The target is an isochorismatase-like domain-containing protein from a Clostridiales bacterium, possibly one domain of a longer chain. Its site spans helices, strands and loops, and is rich in charged side chains.

Target sequence: MNRLLLVIDVQNDFINEHTKNILTKIKELVDSNKYDLTAFTRFINDENSIWYKKLNYKGCMTKEGQAIAINTKNNKVFDKNIYTAVNDELKKYIQKNNISKIYLCGFDTDACVQKTAIDLFEQNYDVYVLKDYCMSHLGKETHDFHINNLARLIGKDRII

Starting sequence of the 85-residue minibinder: MKFKNPREVFDYLDDRIDRLMEFIKEGEFEKFRVELNDLKSKIDRYLKQAFGDNPEKAKRLYKMYELELDELKRIMEEKEEELKQ

Predicted starting complex, target first:
């Protein structure tokens, strides 16, 4: 049974004064090879998206802004245009690779990480959130609040 | 104990950690303490054995596991305290 590290949306346009502080930690985690498989998600935005139309959000619309900020080392990259990483493509990948445990890191604790963790939990996947390897672009206070809330929603022993 | 490759040490450590988590769920806190202390006493040696040709990687892995074990201890202690009330 294989362990998956899923690195969520660690992309240039999501780097700010708060999130940049854990980039080295995330690089070290990926380079550790502690997990059997590593995969990345990448948020892709354009002028037709609900983020652009409803929020006037313009991040991740350029190749440079979309680029994953750390070396993916030829690991699998899943493109998405919604908060959650959970879809049929990811579920097929999990089954094909005999993945039994899924470990989440990346950005944002309170958005894509949270939505992905909840979706995996609700679909009966054995999911864990690596709290020291996640961050919110809104900062540590927001991160800490939503880590505590996520612990309530999916279990304290799932936040490690 | 002797490991043939890095995967074997990760599998072994993951199994020991799963046992710790189960002891927390079962409320077997003395069994948790015994298992935790035994694992903490051996984990550095096991990682050095498995990664002897890359001691910096062994050191970084040790720190990652140490953090995880410390968090499990905190979770266990919190649950034990709640059950006393």
């Amino acid at each position: 049974m294989n362990r998956l590290l899923l690195v969520i949306d660690v992309q240039n346009d999501f780097i700010n004064e708060h999130t940049k502080n854990i980039l080295t930690k995330i690089k070290e985690l990926v380079d550790s090879n502690k997990y059997d498989l590593t995969a990345f998600t990448r948020f892709i935005n354009d002028e037709n998206s609900i983020w652009y139309k409803k929020l006037n959000y313009k991040g991740c619309m350029t190749k440079e802004g979309q680029a994953i900020a750390i070396n993916t080392k030829n690991n699998k990259v899943f493109d998405k245009n919604i908060y959650t990483a959970v879809n049929d493509e990811l579920k097929k990948y999990i089954q094909k690779n005999n993945i039994s445990k899924i470990y989440l890191c990346g950005f944002d604790t309170d958005a894509c990480v949270q939505k992905t963790a909840i979706d995996l939990f609700e679909q009966n996947y054995d999911v864990y959130v690596l709290k020291d390897y996640c961050m919110s672009h809104l900062g540590k206070e927001t991160h800490d609040f939503h880590i505590n809330n996520l612990a309530r929603l999916i279990g304290k022993d799932r936040i490690i | 104990m002797k490991f043939k490759n890095p995967r074997e040490v990760f599998d072994y450590l993951d199994d020991r950690i799963d046992r710790l988590m189960e002891f927390i769920k079962e409320g077997e806190f003395e069994k948790f303490r015994v298992e935790l202390n035994d694992l903490k006493s051996k984990i550095d040696r096991y990682l050095k054995q498995a990664f002897g040709d890359n001691p910096e990687k062994a050191k970084r892995l040790y720190k990652m596991y140490e953090l995880e074990l410390d968090e499990l201890k905190r979770i266990m202690e919190e649950k034990e305290e709640e059950l006393k009330q």

The binder's helix 1 lies against target R3, D36 and K101, while its helix 3 runs from target S32 and K34 past I160 to K156. All structures and changes in binding described here come from a model that predicts each variant's interface, and none is measured. The best design at each step is called the parent sequence.

The first variant is L61->S, at a helix 3 leucine that rests against target K34. Predicted affinity decreases sharply, and the mutation is dropped. The binder can no longer be placed reliably, which suggests that a small polar serine cannot supply the nonpolar packing needed here.

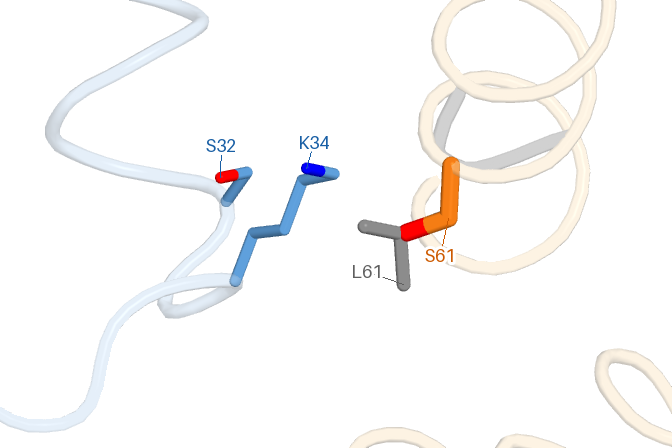
L61->S laid onto the parent's pose, with the old side chain in gray, the new one in orange, and target S32 and K34 in blue. Throughout, dashed lines are the polar contacts of just the one model drawn; some don't hold up in repeat predictions, and the text doesn't count them.

E68->A replaces the helix 3 glutamate that forms a salt bridge with target K34. The result is a large decrease in predicted affinity, so E68 stays. No trustworthy complex emerges, probably because alanine leaves the lysine without a charge partner that helps position the helix.

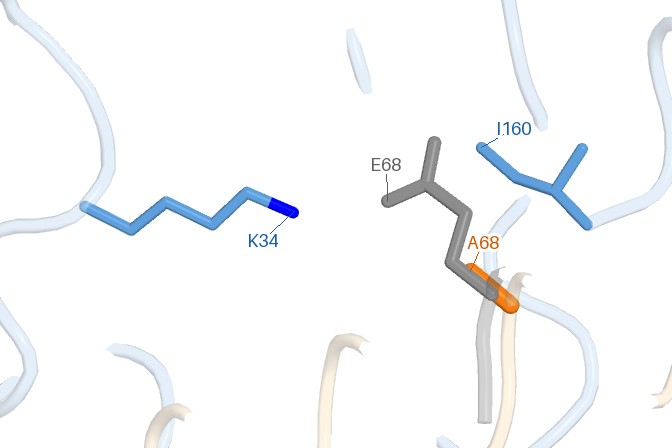
E68->A near target K34 and I160.

Farther along helix 3, K79->F changes a lysine that has no consistent contact with the target. Predicted affinity increases greatly, and this variant becomes the parent sequence. The ring lies against target K156 and D157, while binder M21 shifts from target Y128 to D157. A lysine has a long hydrocarbon stem, so phenylalanine can plausibly pack along target K156 while also removing a positive charge from its neighborhood.

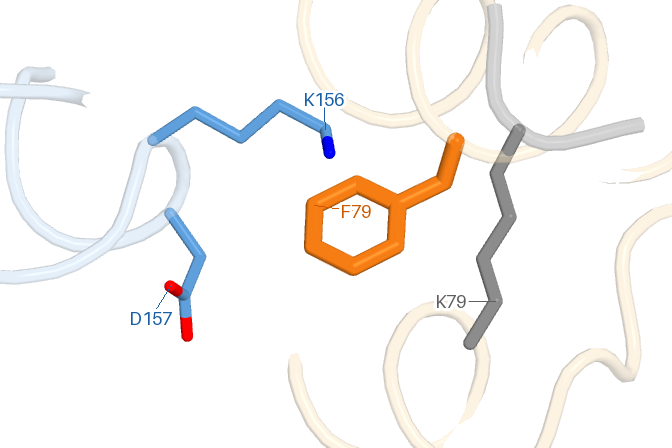
K79->F beside target K156 and D157.

The next variant combines F10->H, D14->G and E71->Q. In helix 1, F10 touches target N33 and K34 and makes a backbone hydrogen bond to R3, while D14 pairs with target K101. In helix 3, E71 pairs with target K131 and touches I160. Predicted affinity increases, and all three mutations are carried forward. H10 stays against target K34, the G14 backbone bonds to target R3, and Q71 bonds to the backbone of target I159. Binder R7 also gains hydrogen bonds to the backbone of target N33, K34 and Y35. These bonds may outweigh the lost salt bridges, but no single mutation can be credited.

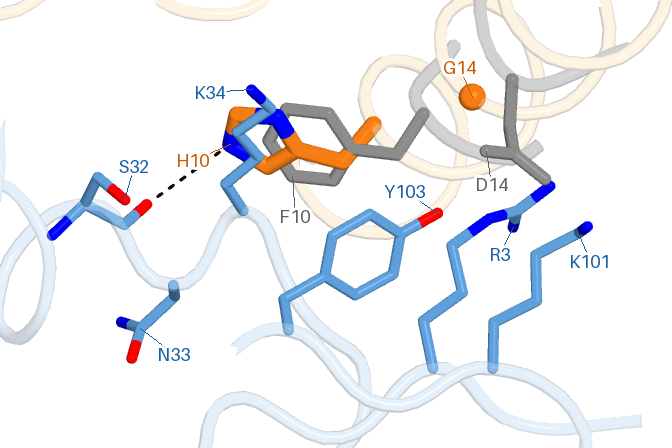
F10->H and D14->G with target R3, N33, K34 and K101.

H10->Y puts a larger ring in place of the histidine resting on target K34. Predicted affinity decreases, and histidine is retained. Tyrosine touches target N33 and K34 and hydrogen-bonds to the backbone of S32, so its contacts do not explain the loss.

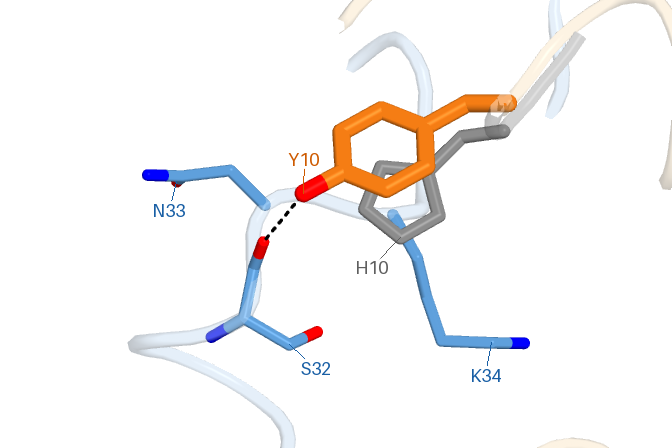
H10->Y beside target S32, N33 and K34.

In binder helix 1, K25->R alters a lysine that sits near the like charge of target R158. An increase in predicted affinity makes this the parent sequence. The arginine remains close to R158 but adds a hydrogen bond to target Y128 and a salt bridge to D157. Its broad guanidinium group probably engages partners that lysine could not.

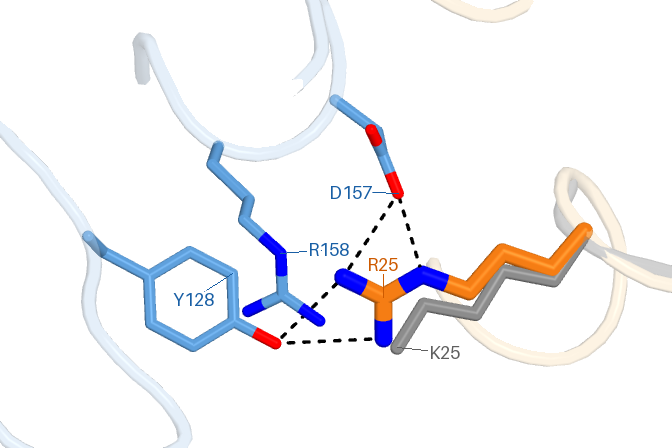
Binder K25->R with target Y128, D157 and R158.

R7->Q and D15->E come together in helix 1. R7 holds the backbone of target N33 through Y35 and pairs with D36, while D15 pairs with target R3. Predicted affinity decreases steeply, and neither mutation is kept. Q7 has only a hydrogen bond to target D36, and E15 finds no lasting partner. Losing salt bridges at both positions, along with the hold on the loop backbone, likely loosens the helix.

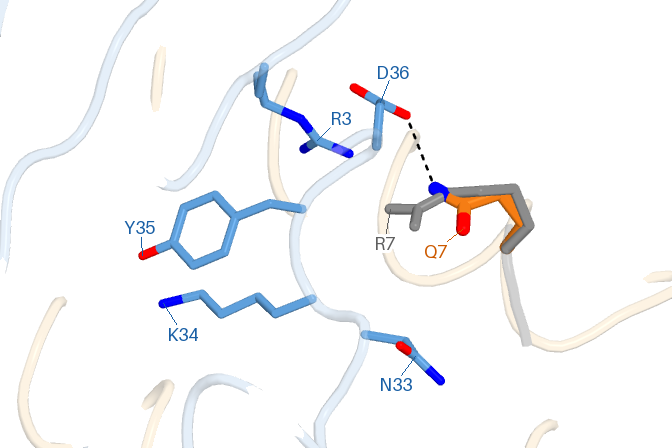
R7->Q near target R3 and the loop from N33 to D36.

Another variant joins D15->E to Q71->N and E82->K. In the parent sequence, D15 and E82 form salt bridges with target R3 and K156, respectively, and Q71 contacts target I159 and I160. Predicted affinity is essentially unchanged, so the parent sequence stands. E15 and K82 only graze their partners, but N71 hydrogen-bonds to target K131 and D132, and binder L67 and I75 gain packing. The gains and losses may cancel.

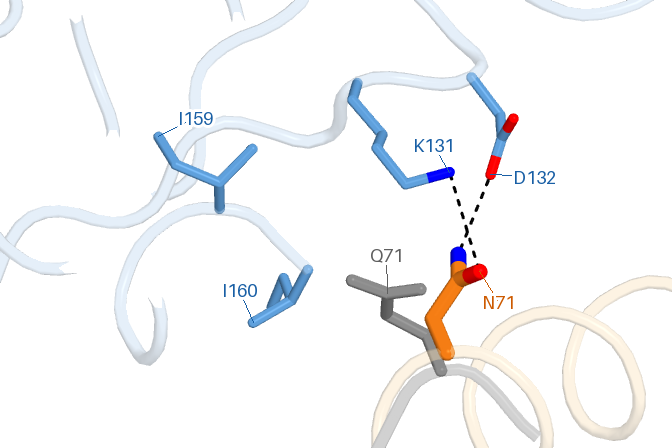
Q71->N among target K131, D132, I159 and I160.

D18->L, L61->S and I75->F span both contacting helices. D18 pairs with target R3 and touches K101, L61 now rests on target S32, and I75 meets target D157. Predicted affinity decreases greatly, and the set is discarded. There is no dependable bound structure to inspect. Serine at 61 was damaging alone and could account for this, leaving the other mutations unjudged.

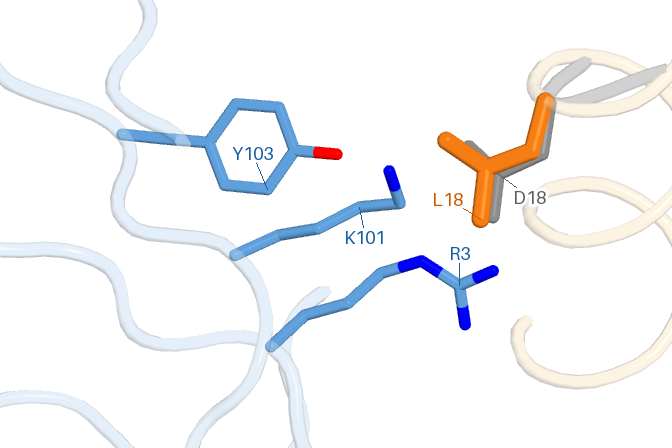
D18->L laid onto the parent's pose, near target R3, K101 and Y103.

On its own, E82->K reverses the charge of the glutamate paired with target K156, near the end of helix 3. Predicted affinity holds about level, and E82 remains. The new lysine hardly reaches K156, but binder E78 takes over the salt bridge, which may explain the tolerance.

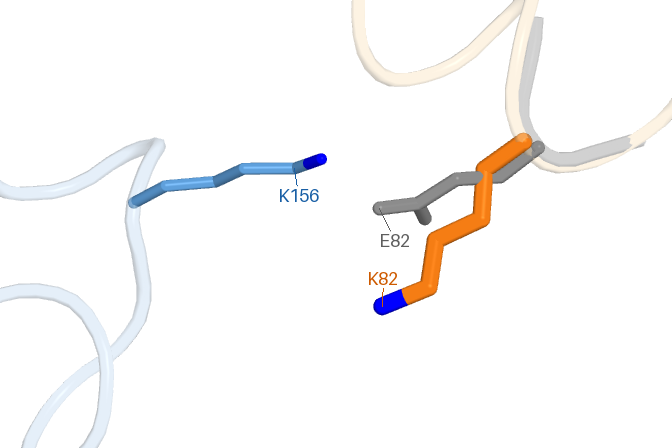
E82->K near target K156.

H10->E replaces the histidine that now both touches target K34 and bonds to the S32 backbone. A large decrease in predicted affinity follows, and the parent sequence is unchanged. The model finds no convincing placement for the binder. Although an acid might seem suited to a nearby lysine, glutamate lacks a ring for packing and cannot donate a hydrogen bond to a backbone carbonyl, and either could matter.

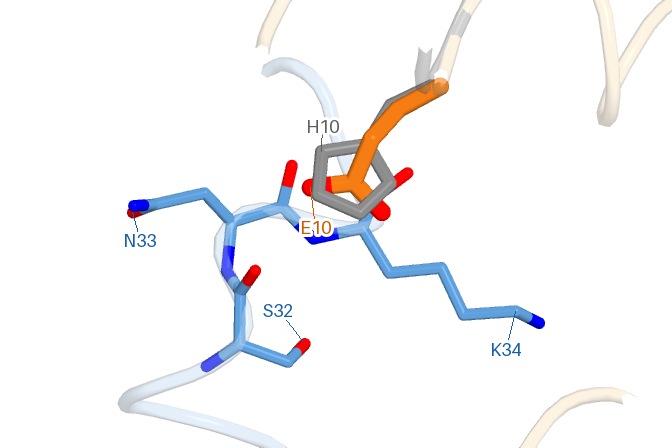
H10->E with target S32, N33 and K34.

R7->Q now appears alone, changing the arginine that engages the target loop from N33 to D36. Predicted affinity decreases, so arginine stays. Glutamine merely brushes target N33 and D36, presumably lacking the reach and charge to hold the loop. The loss is smaller than when D15->E accompanied it, suggesting that the second mutation added to the damage there.

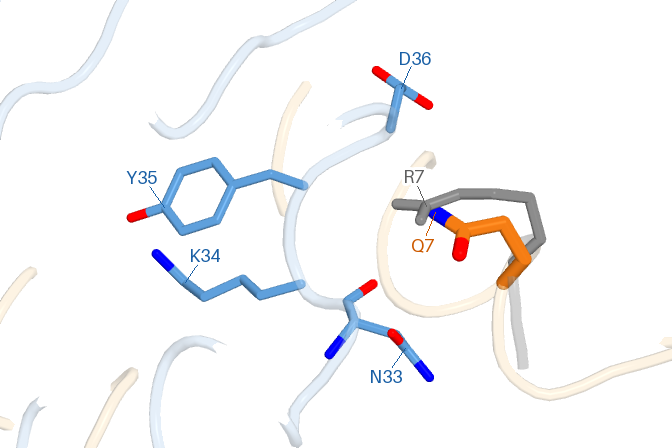
R7->Q beside target N33, K34, Y35 and D36.

The next mutations are D18->A, L61->M and E78->D. D18 contacts target R3 and K101, L61 touches target S32, and E78 leans on target K156. Together they decrease predicted affinity and are left behind. M61 still meets S32 and D78 gains a salt bridge to K156, but A18 loses contact, and binder G14 and D15 also let go of target R3. Disruption around that arginine is a plausible cause, even though binder H10 and D11 now engage it.

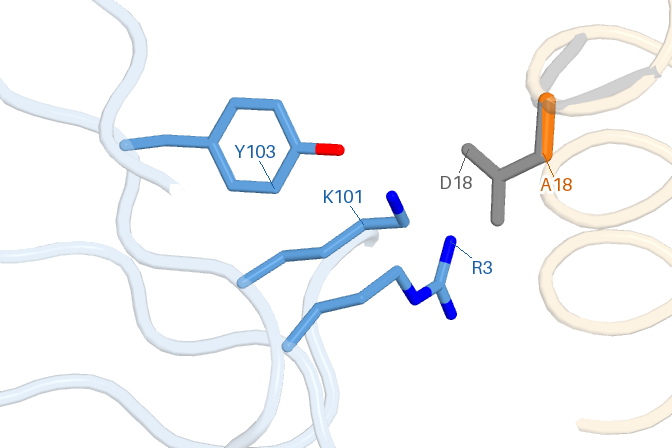
D18->A with target R3, K101 and Y103.

L61->V and M64->I alter adjacent turns of helix 3, where both old residues touch target S32 and M64 also touches target L29. Predicted affinity increases, and the pair enters the parent sequence. V61 keeps the contact with S32 and I64 the one with L29, while binder H10, R60 and L67 gain packing against target N33, E28 and D132, respectively. Compact, branched nonpolar side chains may let the helix settle more snugly, though their separate effects are unknown.

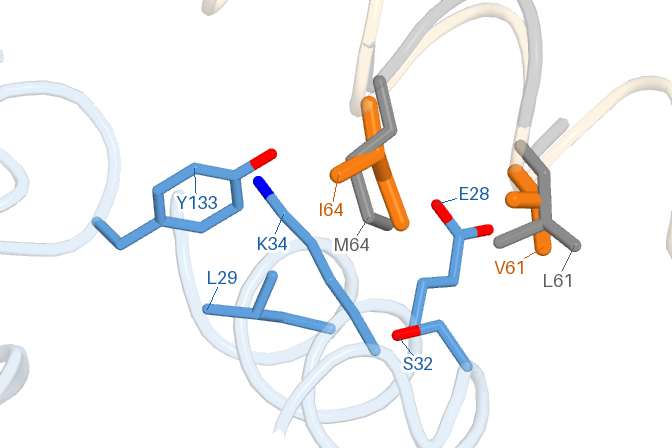
L61->V and M64->I near target E28, L29, S32 and K34.

R7->N and I75->P change the arginine bound to the target's N33 to D36 loop and the isoleucine lying against target D157 and I160. Predicted affinity decreases sharply, and neither is adopted. N7 makes no stable contact, and P75 only skims target K156 and D157. Asparagine is probably too short, and proline, which lacks a backbone amide hydrogen, may distort helix 3. Consistent with that, binder Q71 loses its bond to target I159.

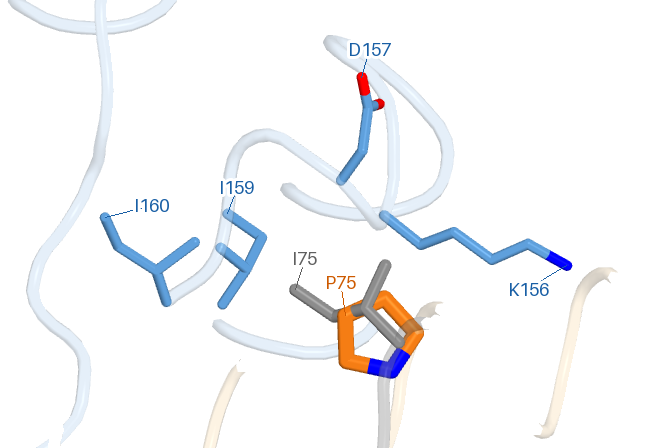
I75->P near target K156, D157, I159 and I160.

The best design overall carries F10->H, D14->G, K25->R, L61->V, M64->I, E71->Q and K79->F. Its interface is modelled with confidence, and its predicted affinity is far above that of the start.

Final sequence: MKFKNPREVHDYLGDRIDRLMEFIREGEFEKFRVELNDLKSKIDRYLKQAFGDNPEKAKRVYKIYELELDQLKRIMEEFEEELKQ

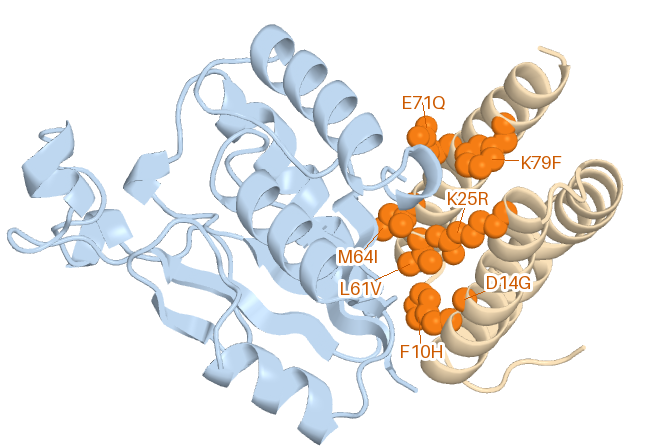
The final complex, with the target in pale blue, the binder in pale orange, and side chains that differ from the start as orange spheres.

On binder helix 1, the predictions favor arginine at 7 to hold the target's N33 to D36 loop, histidine at 10 beside that loop, and arginine at 25 to reach target Y128 and D157. The best design also meets target R3 with glycine at 14 and aspartates at 15 and 18, although these positions were changed only in combinations.

On helix 3, they favor glutamate at 68 for target K34, phenylalanine at 79 against target K156 and D157, and compact nonpolar residues at 61 and 64 facing target S32 and L29. Glutamine at 71 and isoleucine at 75 fit against the target's C-terminal residues, while the charge at binder position 82 seems to matter little. The predictions argue against shorter neutral residues at 7, tyrosine or glutamate at 10, serine at 61, alanine at 68 and, less certainly, proline within helix 3.